Scientist: A tryptophan on a strand stands out at this site on the target, an ASCH domain-containing protein from Bacillota. The binder is a 65-residue minibinder.

The target sequence: MDVKTYWEKFTNEFPEYKNKAYTSWAFGVDSDHLVQLVKDGTKTATTSALTMYRLDDEPMPETGDVSIILESNDEPVCIIENIAVYQKPFKEIDEDFAFKEGEGDRSLSYWRQAHIAFFEPYYADYDISFNEDEIMVCEEFKCIYQ

The starting binder: MLKIRPGKKEKLIRYLERLYDRILEKLASLLSSSSSSAEREVLIQFYGKQADFVAASIKRALANQ

How do they meet?

Colleague: The binder's N-terminal loop runs past target Trp25, making backbone hydrogen bonds to Ala26, Gly28 and Thr47. Its two helices meet a target helix carrying Ala114, Phe118 and Pro121. All structures and outcomes here are model predictions, so experiments might show different binding effects.

Scientist: Each design is compared with the best so far, the incumbent. What does R18E do to the binder?

Colleague: Predicted binding is essentially unchanged, so the start remains the incumbent. Arg18, in the first helix, forms a salt bridge with target Asp125, whereas glutamate puts like charges together. The tolerance suggests that this bridge contributes little.

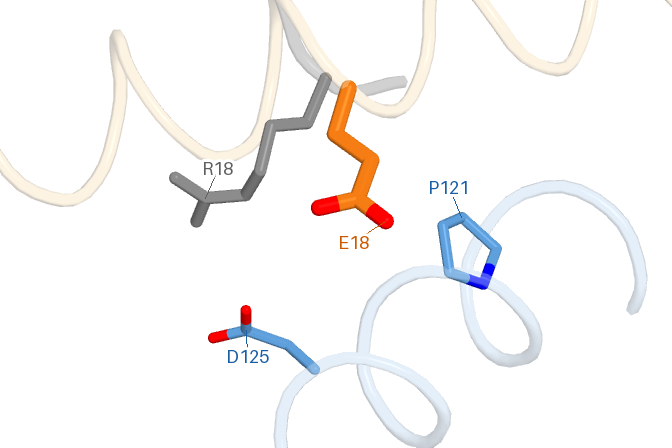
R18E near target Pro121 and Asp125, with the old side chain gray, the new one orange and target residues blue. Each close-up shows one of several predicted models, with close polar atoms joined by dashes; only those that persist from model to model count as bonds in the text.

Scientist: And L19F?

Colleague: Predicted binding is greatly improved, and this becomes the incumbent. Leu19, in the first helix, only grazes target Ala117 and Pro121. Phenylalanine rests against both and reaches target Phe118, while binder Tyr15 also gains contact with Pro121. The larger ring probably fills a nonpolar space that leucine leaves open.

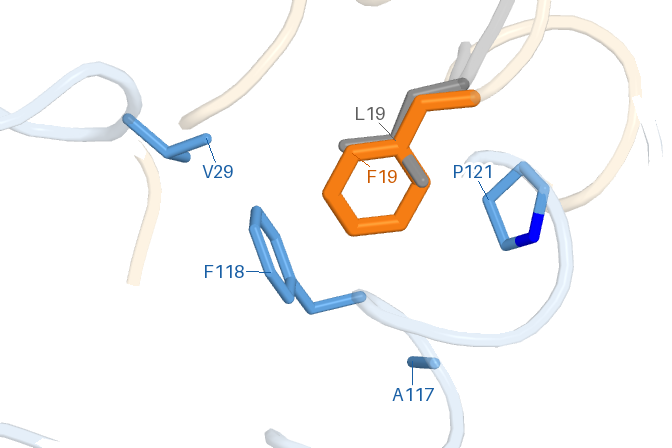
L19F with target Val29, Ala117, Phe118 and Pro121.

Scientist: How does R5L/R18N compare?

Colleague: It is inferior by the score. In the binder's loop, Arg5 pairs with target Glu58, but leucine merely brushes target Ser24 and Trp25. Asn18 gives up the bridge to target Asp125. Since position 18 tolerates glutamate, losing Arg5 is the likelier cause, though neither change is isolated.

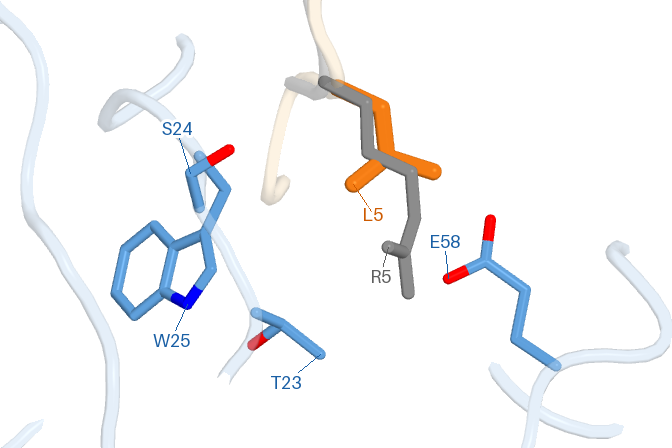
R5L with target Ser24, Trp25 and Glu58.

Scientist: What about Y15F/F19A?

Colleague: Predicted binding is sharply reduced. Binder Phe15 keeps the ring contacts with target Phe118, Pro121 and Tyr122, but lacks the hydroxyl that bonds to the Phe118 backbone. Binder Ala19 touches only Pro121. Removing the helpful ring at 19 plausibly explains much of the loss, although the changes come together.

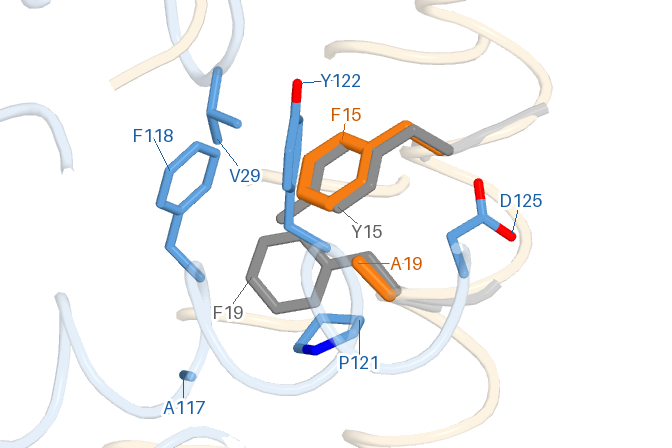
Y15F/F19A with target Ala117, Phe118, Pro121 and Tyr122.

Scientist: And K3L/N64Q?

Colleague: That design is far inferior by the score. Binder Lys3 lays its chain against target Trp25 and its charge beside Glu139, and leucine keeps neither contact. At the end of the second helix, Gln64 loses the hydrogen bond that Asn64 makes to the target's Ser72 backbone. Either loss could matter.

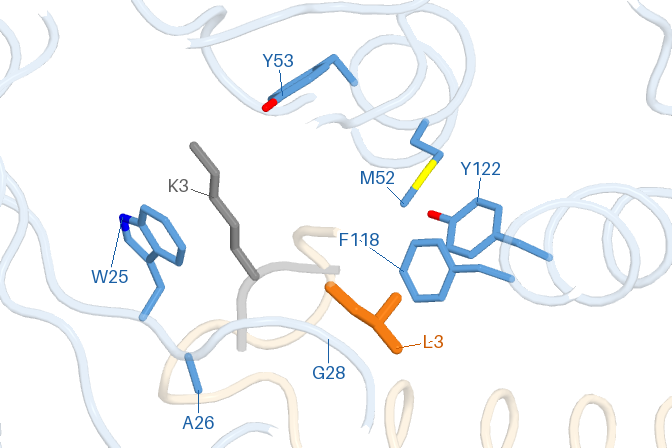
K3L with target Trp25, Ala26 and Gly28.

Scientist: What happens with K3M/F53R?

Colleague: Again, predicted binding is much reduced. Binder Met3 touches target Trp25 and Tyr53 but cannot pair with Glu139. In the second helix, Arg53 keeps the contact with target Asp30, adding a salt bridge to it and a hydrogen bond to Tyr110. Both designs lacking Lys3 fare badly, which suggests that its charge matters, though each carries another change.

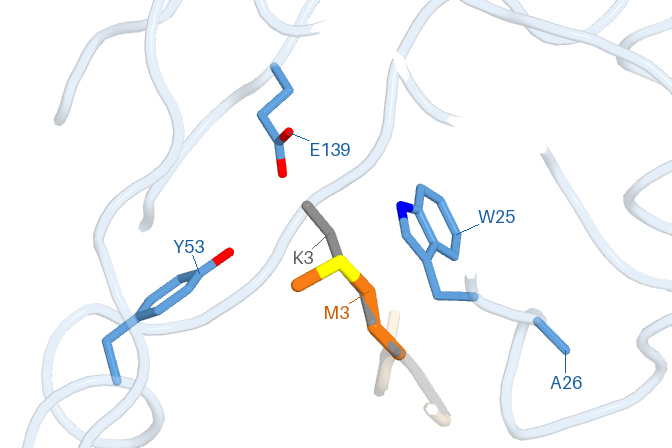
K3M with target Trp25, Tyr53 and Glu139.

Scientist: How about R22K/F46L?

Colleague: The result is a large reduction in predicted binding. Binder Lys22 preserves arginine's bridge to target Glu120. Phe46, in the second helix, lies across target Tyr110, Gln113, Ala114 and Ala117, whereas leucine sits by Gly104, Asp105 and Tyr110 in a shifted pose. The ring may be needed to seat this helix.

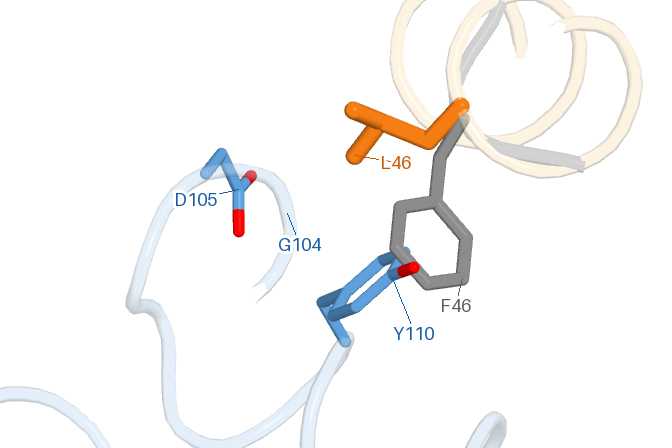
F46L with target Gly104, Asp105 and Tyr110, the old binder overlaid on the new pose.

Scientist: And L2E/N64R?

Colleague: By the score, it is far inferior. Binder Leu2 nestles against target Phe118 and Tyr122. Glutamate keeps the backbone bond to target Gly28, but brings a negative charge into nonpolar surroundings and close to Asp56. That plausibly outweighs the new bridge from binder Arg64 to target Asp74.

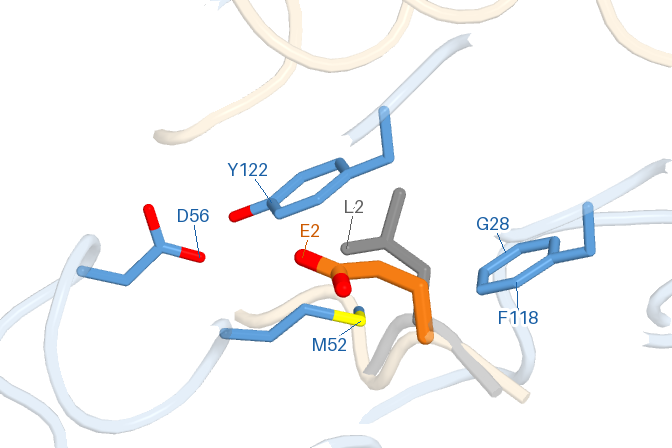
L2E with target Met52, Asp56, Phe118 and Tyr122.

Scientist: What does R18Y do alone?

Colleague: Predicted binding is greatly reduced. Tyrosine trades the salt bridge for contact with target Pro121, Ala124 and Asp125, and binder Tyr15 loses touch with Pro121. Charge is a poor explanation, since glutamate is tolerated here. The bulky ring may instead disturb neighboring packing.

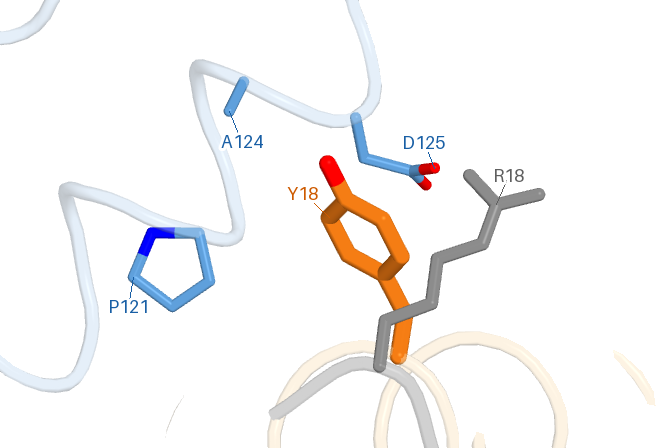
R18Y with target Pro121, Ala124 and Asp125.

Scientist: How does L2Y/Y15I/A51S fare?

Colleague: It is inferior by the score, and by a wide margin. Binder Tyr2 keeps leucine's contacts and adds target Met52. Binder Ile15 still meets target Phe118 and Tyr122 but loses Pro121 and the hydrogen bond. Position 51 stays clear of the target. Crowding at position 2 is possible, but the contacts do not single out a cause.

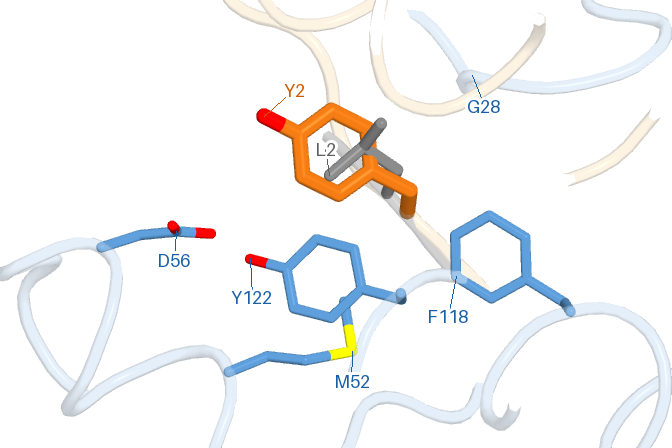
L2Y with target Met52, Phe118 and Tyr122.

Scientist: And L2M/K11H?

Colleague: Predicted binding is reduced. Binder Met2 makes the same contacts as leucine. In the first helix, Lys11 pairs with target Asp56, while the shorter, mostly neutral histidine only skims target Tyr126. The missing bridge is the visible loss, though methionine could also fit less well.

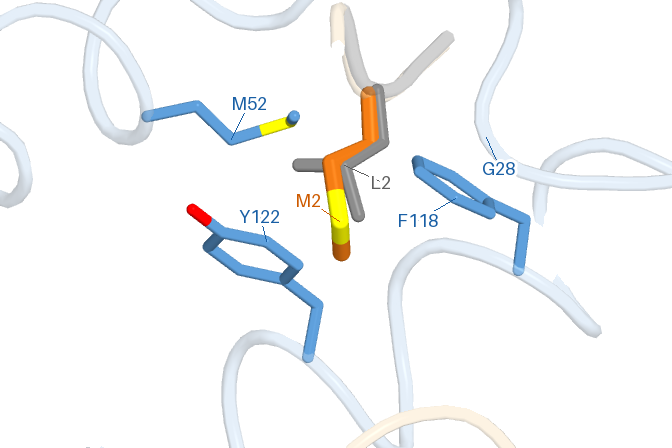
L2M with target Gly28, Phe118 and Tyr122.

Scientist: What comes of L2A/L43F/F46D?

Colleague: It is far inferior by the score, and its placement is too uncertain to describe new contacts. Alanine shortens the binder side chain that meets target Phe118, and aspartate replaces the ring beside target Ala114 with a charge. Both could harm nonpolar packing. Binder Leu43 only grazes target Gln113, and the effect of enlarging it is unclear.

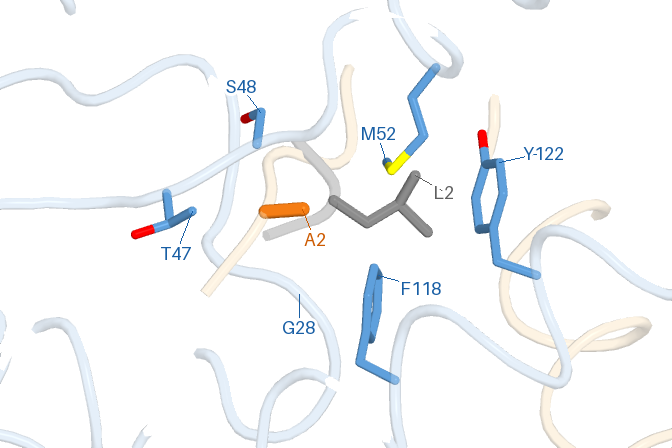
L2A with target Gly28, Phe118 and Tyr122.

Scientist: And Y15I/R22Y/R60K?

Colleague: Predicted binding is improved, making this the incumbent. Binder Tyr22 replaces the bridge to target Glu120 with a hydrogen bond and lies along Ala117, Glu120 and Pro121. Lys60, in the second helix, stays against target Ser72 and adds a bridge to Asp32. Binder Ile15 retains target Phe118 and Tyr122, so the Tyr15 hydroxyl appears dispensable in this setting. No single change can take the credit.

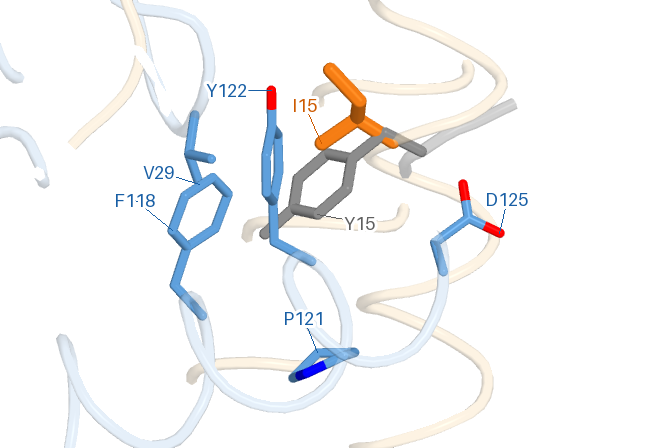
Y15I with target Phe118, Pro121 and Tyr122.

Scientist: What about P6Y?

Colleague: This design is inferior by the score. Pro6, in the binder's loop, rests against target Leu70, while tyrosine meets Asp74 instead. The cost may come from losing that nonpolar contact or proline's stiffening of the loop.

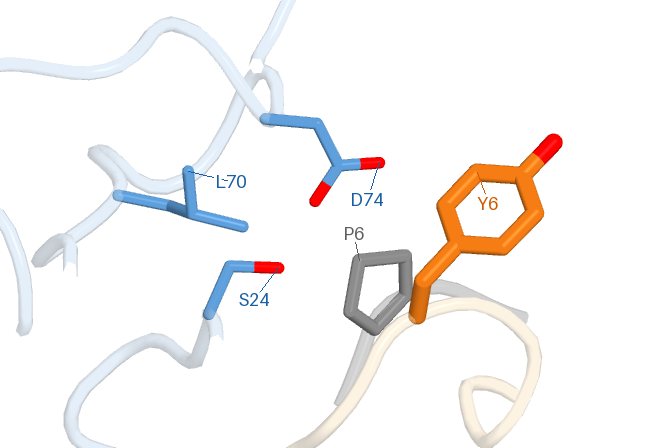
P6Y with target Ser24, Leu70 and Asp74.

Scientist: And S34G?

Colleague: Predicted binding is about the same, and the incumbent stays. Position 34 lies in the loop between the binder's helices, where neither residue makes lasting contact with the target.

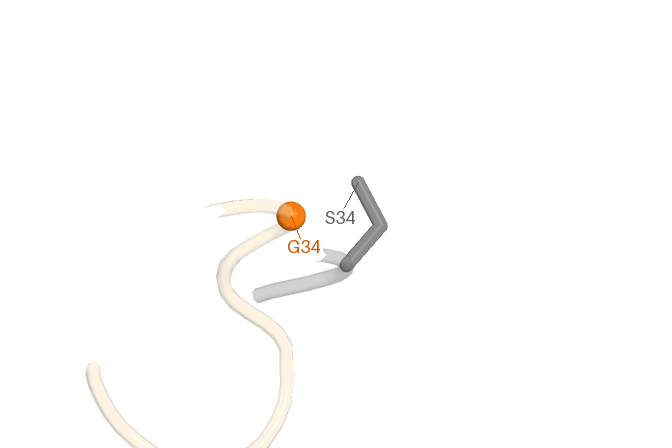
S34G, with no target residue near enough to be drawn.

Scientist: How does I4S/R40T do?

Colleague: It leaves predicted binding practically unchanged and is not kept. Binder position 4 bonds to target Ala26 through its backbone, which serine can do as well as isoleucine. Position 40 is away from the interface. Binder Lys8 gains a bridge to target Glu58, while Lys9 loses its bond to the target's Ser72 backbone.

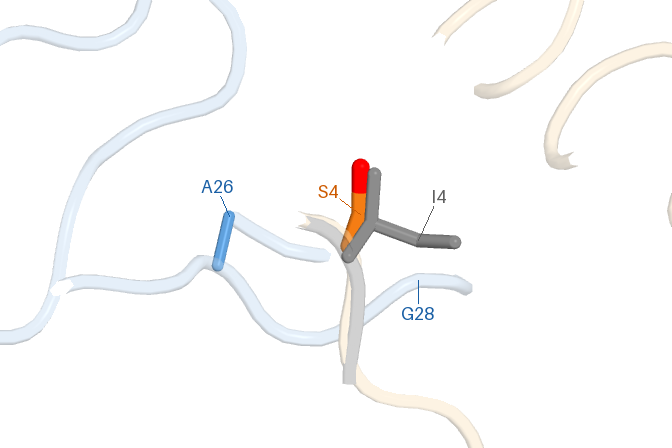
I4S with target Ala26 and Gly28.

Scientist: And I4S/Q50M?

Colleague: That is superior by the score and becomes the incumbent. Binder Ser4 again keeps the backbone bond. In the second helix, Met50 exchanges glutamine's hydrogen bond to target Tyr110 for nonpolar contact with Ala114, and binder Phe53 gains target Val29. Because I4S brings no gain alongside R40T, methionine is the likelier source of the improvement.

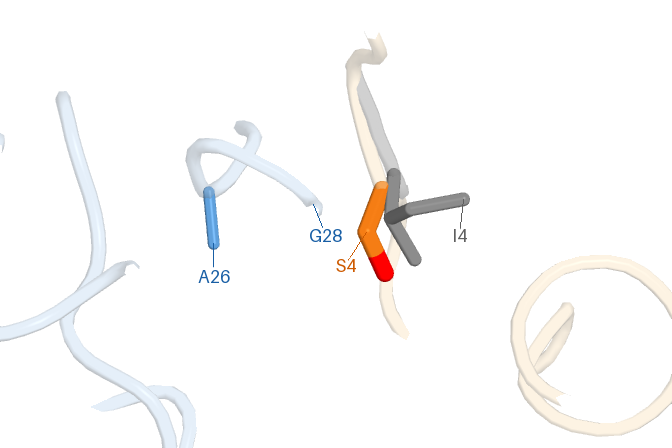
I4S beside target Ala26 and Gly28.

Scientist: Which design is best overall?

Colleague: This one, carrying I4S/Y15I/L19F/R22Y/Q50M/R60K. Its predicted binding is greatly improved over the start, and its interface is modelled with confidence.

Its sequence: MLKSRPGKKEKLIRILERFYDYILEKLASLLSSSSSSAEREVLIQFYGKMADFVAASIKKALANQ

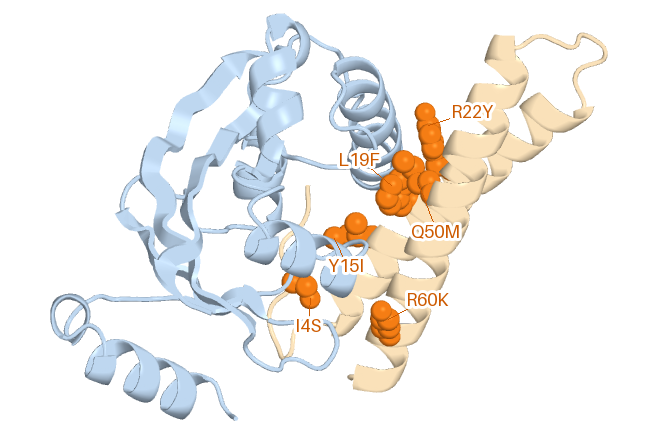
The final complex, with the target pale blue, the binder pale orange and side chains that differ from the start as orange spheres.

Scientist: So what does this target want from a binder?

Colleague: The predictions favor an N-terminal loop bonded through its backbone to target Ala26, Gly28 and Thr47, with nonpolar side chains covering the helix around Phe118. The clearest gain is binder Phe19, against target Ala117 and Phe118. With less certainty, because they change in combinations, they favor binder Leu2, Tyr22, Phe46 and Met50 along that helix, with a hydrophobic residue such as isoleucine at 15.

Around that patch, they favor positive charges facing the target's acids: binder Lys3 by Glu139, Arg5 by Glu58, Lys11 by Asp56 and Lys60 by Asp32, also inferred from combined changes. Binder Pro6 is worth keeping beside target Leu70, while positions 4, 34 and 40 appear tolerant. The changes to avoid are tyrosine at 6 or 18 and, probably, smaller side chains at 19 or 46 and acidic ones at 2 or 46.